# A minibinder against a bacterial phosphate acetyl/butaryl transferase domain

The starting design is a helical minibinder of 67 residues, set against a bacterial phosphate acetyl/butaryl transferase domain-containing protein. All structures and outcomes here are computed predictions, not experimental measurements.

Target sequence: MSDIFILEYPDRADNKFVMITDGGMTLAPDLRNKVELINNAVDVAHALGNPNPKVAVLSATEFVVHNLPSTLDAAALAKMNERGQIKGCVVDGPLALDNALSQQAAEEKGIKSSVAGHAEILVAANIESANSLAKSTTYFASLPLAHVIVGGRVPILIPSRADKRDAKLFSIALGMIMSEFYKSMDEA

Starting design: GLYEALLEFLTENPGSDKSADELFEEFEDFIRENYPDEDTMFVLEFDPEGLRFIFRPMLMNFRRQAQ

Modelled complex:
Amino acid sequence: MSDIFILEYPDRADNKFVMITDGGMTLAPDLRNKVELINNAVDVAHALGNPNPKVAVLSATEFVVHNLPSTLDAAALAKMNERGQIKGCVVDGPLALDNALSQQAAEEKGIKSSVAGHAEILVAANIESANSLAKSTTYFASLPLAHVIVGGRVPILIPSRADKRDAKLFSIALGMIMSEFYKSMDEA
Amino acid sequence: GLYEALLEFLTENPGSDKSADELFEEFEDFIRENYPDEDTMFVLEFDPEGLRFIFRPMLMNFRRQAQ
């Protein structure tokens, strides 16, 4: 099971909706856990009508650095996608957040990638970074946010707890959509 | 159910030049007329803004596929 946040990122013309995982369930994901995080987020993207989402595996740098394990995982996940071990998406990493979201930032660093600058799913290194990133959109930017827990037999609805701030968390509609989506897959 | 309603409505309306807000209002009426089941109506009553929020990325995706 994994927790998936959806937010609107207003400064991109190509796709203004970005997912972040895992900010609520998977504490310190290893490589195998990160494959599951990707598969679950890809299911959400597919349910929402995006048949081939672009997945960025986040780290602090675009280079593979042996003493920063998130970069090793990112490189492995990208290669696993290339070899067909992770399907229904395009995976790249390591990417820093700016390289994942901003085409200009990626170009300035010379990153050649169909994902860089166009990421639609962000896989964070751990729960603390994912949770902080997702909540920064709420508390610093007042962006609306939806989330759902998926990858169990039944999606878990997290009721919106309308914050005293302007930001809102929308969960019921997304949970119902994912419940129906997984039912249709099981019956097929 | 709600997902079925979304897929049906968006498949039939991807080429419209109406705004997402205008189409969402039409979608609400579409639900009331064609999918008045208790679970779908529950979402419309208790999370209409969440439904509107999710409708927008779905509409964008369906419009892109229609082109």
């Amino acid at each position: 099971m994994s927790d998936i946040f959806i937010l609107e990122y207003p400064d991109r013309a190509d796709n203004k909706f970005v997912m972040i995982t895992d900010g609520g369930m998977t504490l310190a994901p290893d490589l195998r856990n990160k494959v599951e995080l990707i598969n679950n987020a890809v299911d959400v993207a597919h349910a929402l009508g995006n048949p081939n989402p672009k997945v960025a595996v986040l780290s602090a740098t675009e280079f593979v650095v042996h003493n920063l394990p998130s970069t090793l995982d990112a490189a492995a996940l990208a290669k696993m996608n290339e070899r067909g071990q992770i399907k229904g998406c395009v995976v790249d990493g390591p990417l820093a957040l700016d390289n994942a979201l901003s085409q200009q930032a990626a170009e300035e660093k010379g990153i050649k990638s169909s994902v860089a600058g166009h990421a639609e799913i962000l896989v964070a290194a751990n729960i603390e970074s994912a949770n902080s990133l997702a909540k920064s959109t709420t508390y610093f930017a007042s962006l609306p946010l939806a989330h759902v827990i998926v990858g169990g037999r039944v999606p878990i609805l997290i009721p919106s707890r309308a914050d005293k701030r302007d930001a809102k968390l929308f969960s019921i509609a997304l949970g119902m959509i994912m419940s129906e989506f997984y039912k249709s897959m099981d019956e097929a | 159910g709600l997902y079925e309603a979304l897929l049906e409505f968006l498949t039939e309306n991807p080429g419209s030049d109406k705004s997402a807000d205008e189409l969402f209002e039409e979608f609400e009426d579409f639900i009331r007329e064609n999918y008045p089941d208790e679970d779908t109506m529950f979402v419309l009553e208790f999370d209409p803004e969440g439904l509107r929020f999710i409708f927008r990325p779905m509409l964008m995706n369906f419009r892109r596929q229609a082109q």

The binder's fourth helix supplies much of the interface: F53 rests among target residues including I6, F17, A146 and F170, and I54 meets target L174 and I177. The first and third helices lean on the target helix that begins at I172, where binder D47 hydrogen-bonds to the backbone. Each candidate is made from the parent sequence, the best design so far.

## The fourth helix and its partners

For the binder carrying I54Y and F62S, predicted association is strongly disfavored relative to the parent sequence. No reliable bound arrangement emerges. I54 fits against target L174 and I177, whereas F62 only grazes target G49. Crowding by tyrosine is a plausible cause, though neither change is tested alone.

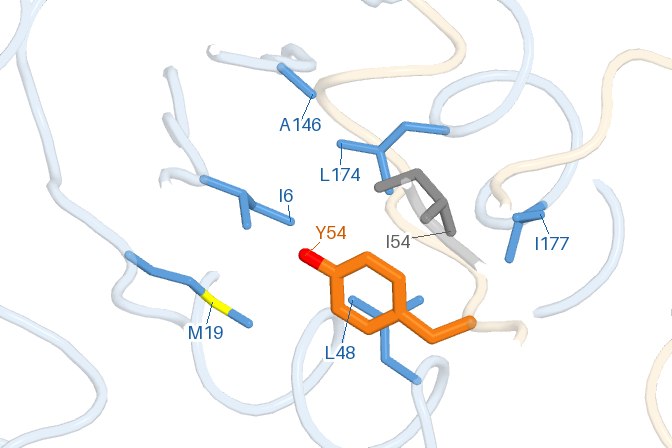
I54Y on the parent's pose near target L174 and I177, with the old side chain gray, the new one orange and target residues blue. The close-ups each come from a single predicted structure, whose polar contacts are dashed; the discussion ignores those that don't recur across predictions.

Y3W with V43A likely makes a tighter binder than the parent sequence, and both changes carry forward. W3 keeps tyrosine's hydrogen bond to the backbone of target A47 and its contacts with target A47, I177, E180 and F181. A43 still meets target A173 and M176. The larger ring may cover its patch more fully, but such similar contacts do not settle which change helps.

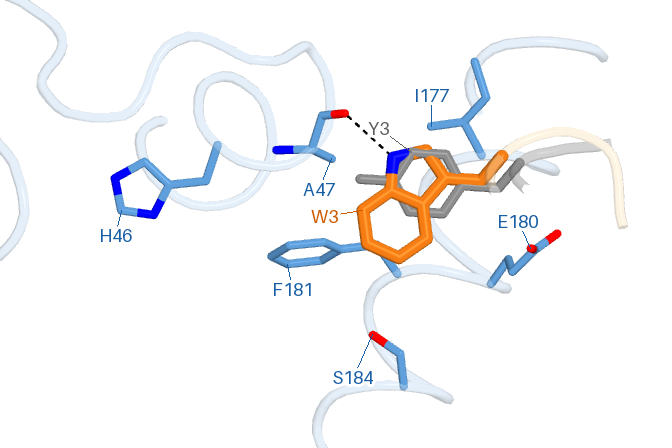
Y3W among target A47, I177, E180 and F181.

The E4L, G50Q and R64M variant is predicted to bind far less tightly than the parent sequence. Its placement is uncertain. Replacing E4 removes a negative charge near target E180, but methionine cannot reproduce R64's salt bridge to target E120. Glutamine also adds bulk where G50 skims target F170 and A173.

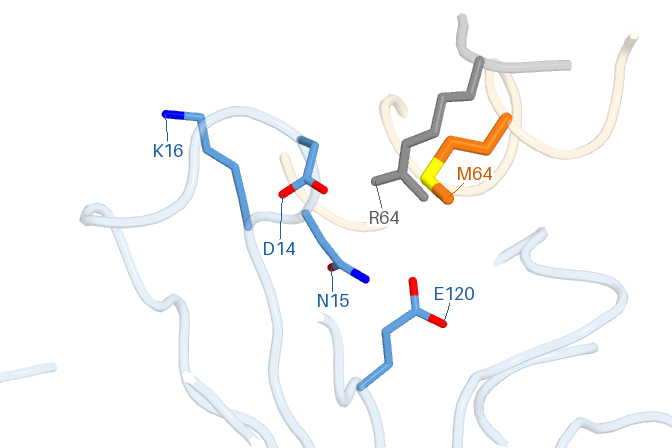
R64M on the parent's pose near target D14 and E120.

## Along the target helix

With G1M and F42E, modelled association is heavily disfavored relative to the parent sequence. No dependable complex results. G1 hardly reaches the target, while F42 lies against target I172 and M176, greasy side chains that probably make poor partners for a charged glutamate.

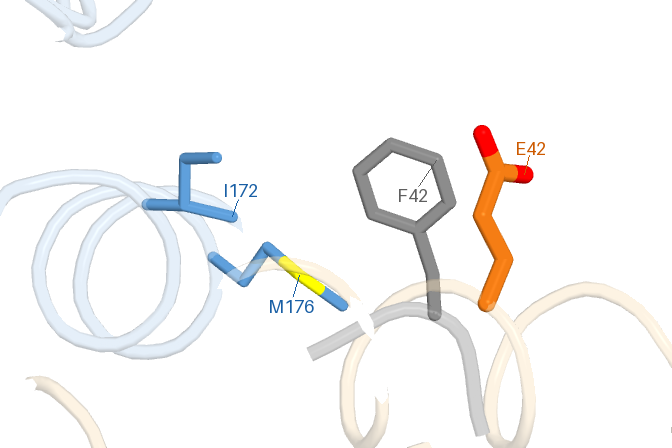
F42E on the parent's pose beside target I172 and M176.

W3R, G50D and R64K likely make the binder much looser than the parent sequence. The model cannot place it with confidence. Arginine replaces a ring lying against target I177 and F181, and aspartate brings charge near target F170; either could disturb nonpolar packing. Lysine keeps R64's charge but may not reach the same partners.

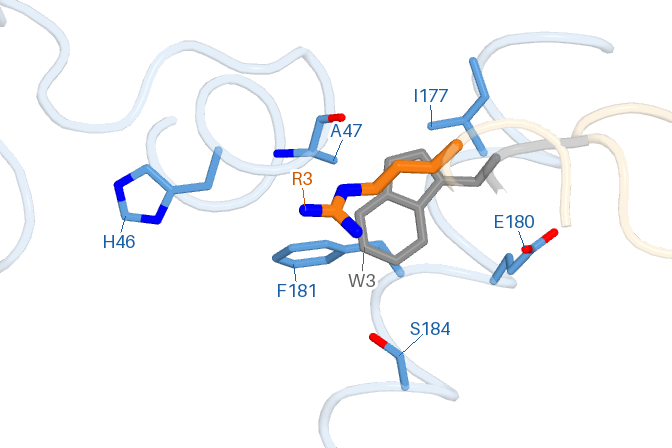
W3R on the parent's pose near target A47, I177 and F181.

## Both ends of the fourth helix

The E28K, P57N, M60Q and F62Y variant is predicted to bind more tightly than the parent sequence, and takes its place. N57 keeps proline's contact with target F17. Where M60 touches target K16, Q60 meets target F17 and hydrogen-bonds to the backbone of target N15. Y62 settles against target G49, K28 has no lasting contact, and R64 loses its bond to target D14. An amide suits exposed backbone, which may explain part of the shared gain.

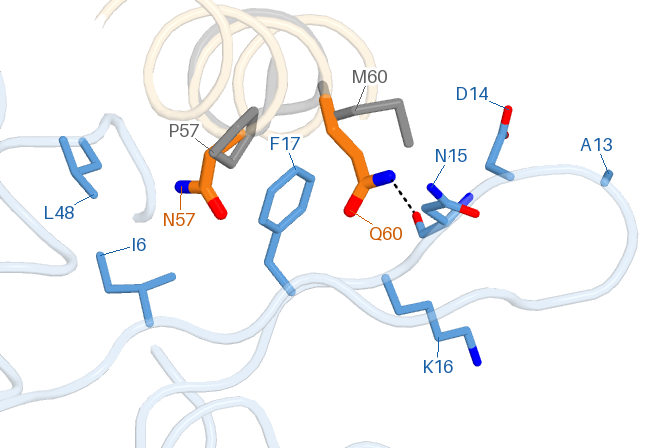
M60Q and P57N near target N15, K16 and F17.

For the candidate carrying G50E and N61S, computed association is strongly disfavored relative to the parent sequence. Its bound position is unresolved. Serine may be too short to keep N61's hydrogen bond to the backbone of target L48, and glutamate may not fit where glycine approaches target F170.

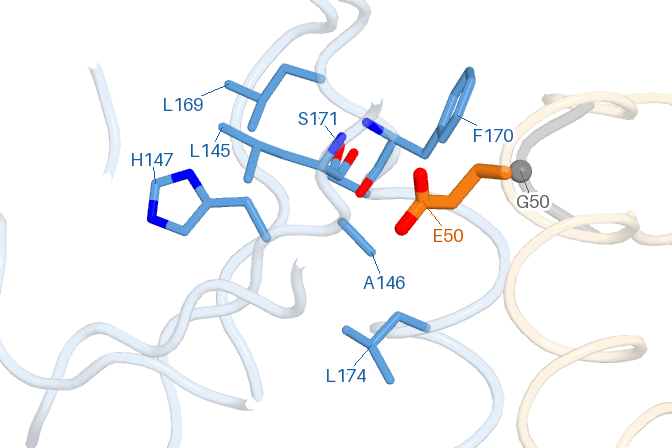
G50E on the parent's pose near target F170, S171 and L174.

## The loop and its hydrophobic neighbors

D47A, I54L and Q60I likely make a far looser binder than the parent sequence. Alanine gives up D47's hydrogen bonds to the backbone of target I172 and A173, and I60 loses the bond to target N15. L54 retains isoleucine's partners and adds target A173. Aspartate is well suited to capping the free backbone NH groups at the start of a helix, so the lost polar bonds may outweigh any added packing.

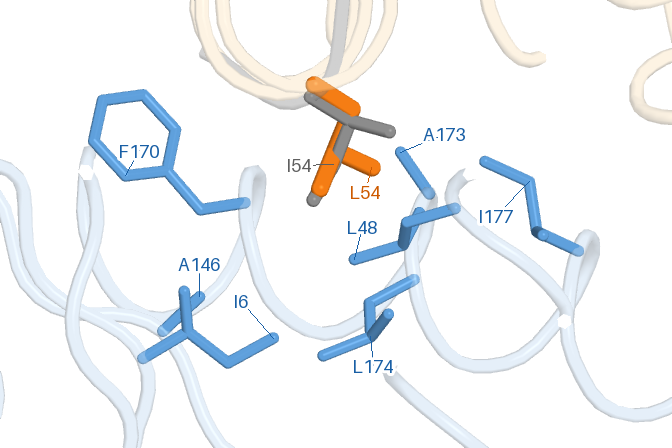
I54L against target A173, L174 and I177.

The G1R, W3Y, D47Y and I54L variant is expected to bind much less tightly than the parent sequence. R1 stays marginal, Y3 keeps tryptophan's partners, and L54 again adds target A173. Y47 touches target L169 and I172 but lacks aspartate's hydrogen bonds, while binder L2 loses its packing. This candidate and the previous one both pair I54L with removal of D47, so those effects cannot be separated.

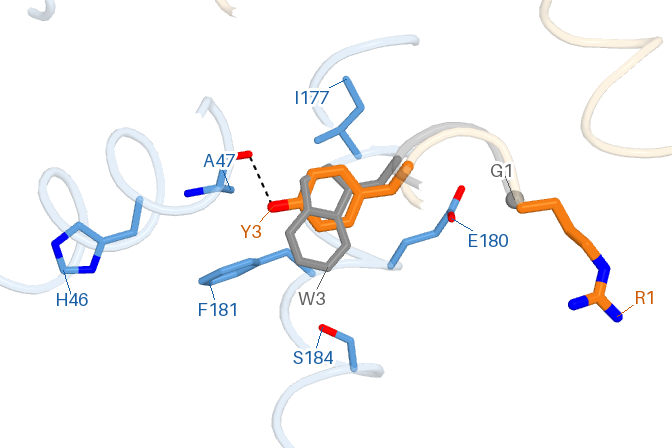
W3Y and G1R near target A47, E180 and F181.

With L51A and R56K, predicted association is sharply disfavored relative to the parent sequence. No trustworthy placement is found. Alanine shortens the side chain that covers target A173. Lysine stays positive, but may not match the geometry of R56's salt bridge to target E8.

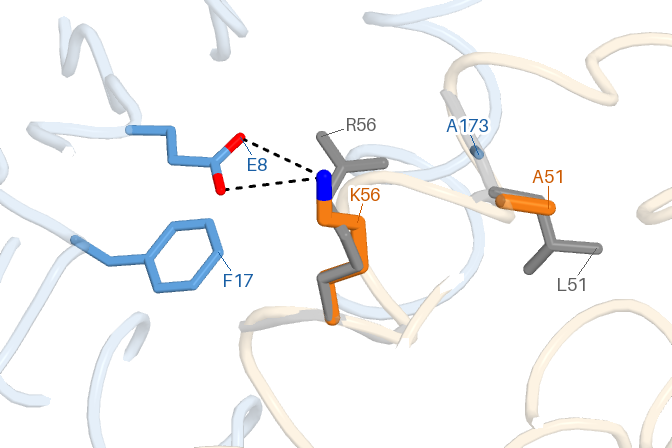
R56K and L51A with target E8, F17 and A173.

## The aromatic contacts and their surroundings

L2Y, W3L, E49Y and Q60F likely leave the binder far looser than the parent sequence. Y2 trades target A173 and I177 for M176, L3 loses both packing and hydrogen bonding with target A47, and F60 forfeits the bond to target N15. Y49 gains a hydrogen bond to target D166, apparently too little compensation. Unlike tyrosine or tryptophan, leucine at position 3 has no side-chain donor to offer.

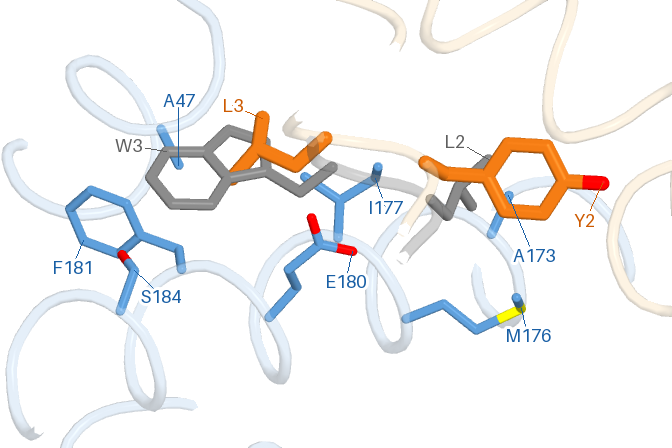
W3L and L2Y near target A47, M176, I177 and F181.

The F53W and R64F variant is modelled to bind less tightly than the parent sequence. W53 stays in the pocket and hydrogen-bonds to target E8, but loses target P144 and F170. F64 makes no steady contact, so the salt bridge to target E120 disappears. R56's bridge to target E8 and Q60's bond to target N15 go too, suggesting that one new bond does not repay the disruption.

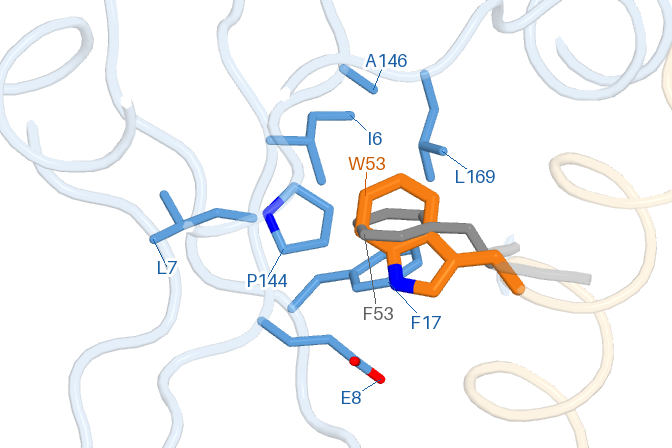
F53W among target I6, E8, F17 and A146.

## Where the third helix meets the target

For the binder carrying L2M, A43M, E49R and R64Y, predicted association is greatly disfavored relative to the parent sequence. Both methionines lose contact with target A173. R49 pairs with target D166 but sits near the like charge of target R165, and Y64 exchanges the salt bridge for contact with target D14. Binder F42 and D47 both lose their hold on target I172, perhaps because added bulk shifts this edge.

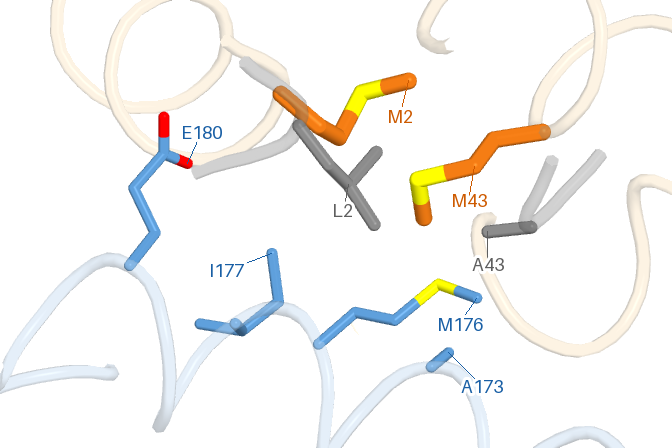
L2M and A43M beside target A173, M176 and I177.

L2F, A43I, D47K and Q60S likely yield a much looser binder than the parent sequence. The complex is too uncertain to read new contacts from. Larger residues at positions 2 and 43 may crowd target A173, lysine cannot accept D47's hydrogen bonds, and serine may fall short of target N15.

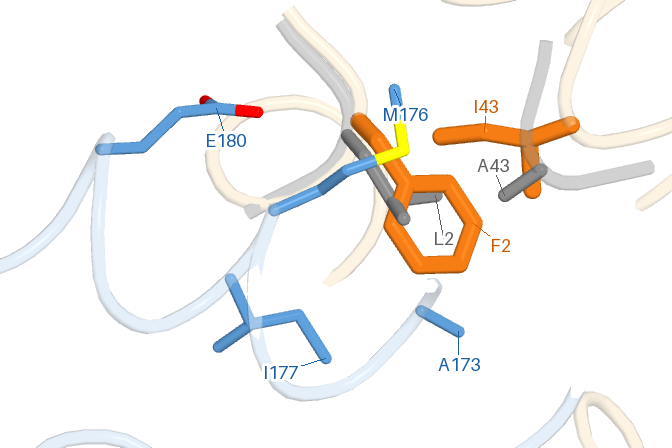
L2F and A43I with target A173, M176 and I177.

The E12R, F42Y and F46H variant is predicted to bind more tightly than the parent sequence, and all three changes are kept. Y42 preserves the ring's contact with target I172 and M176. Like their predecessors, H46 only brushes target I172 and R12 makes no steady contact. A43 loses its contact with target M176. These contacts do not explain the gain.

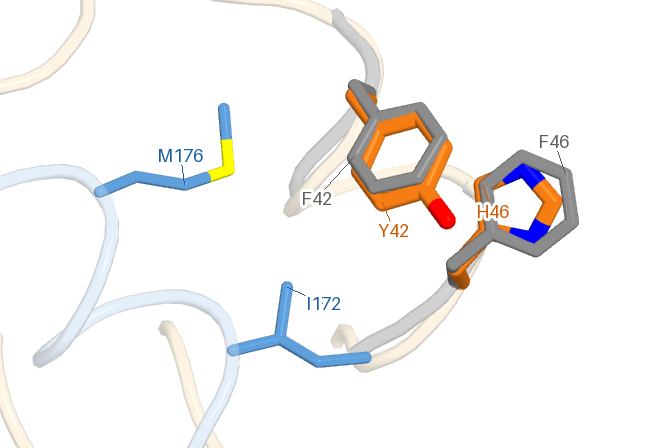
F42Y and F46H beside target I172 and M176.

## The whole interface

The best design carries Y3W, E12R, E28K, F42Y, V43A, F46H, P57N, M60Q and F62Y. It is predicted to bind far better than the starting design, with a confidently modelled interface.

Final sequence: GLWEALLEFLTRNPGSDKSADELFEEFKDFIRENYPDEDTMYALEHDPEGLRFIFRNMLQNYRRQAQ

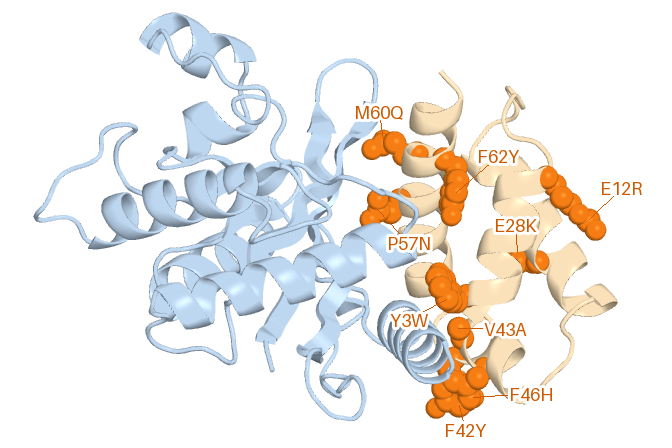
The final complex, with the target pale blue, the binder pale orange and side chains that differ from the start as orange spheres.

Because every candidate combines changes, preferences at single positions remain inferences. The predictions favor a hydrophobic center: binder F53 in the pocket around target F17 and A146, with L2, L51 and I54 along the target helix. They also favor an aromatic hydrogen-bond donor such as tryptophan at position 3, and an aromatic ring at 42 over target I172 and M176.

Around that center, they favor polar side chains matched to specific partners: D47 at the start of the target helix (although its hydrogen bonds are not evident in the final model), the amides Q60 and N61 against target backbone, and R56 and R64 opposite target E8 and E120. They disfavor combinations that replace G50, enlarge L2 or A43, put charge at 3 or 42, or trade these polar partners for extra hydrophobic bulk.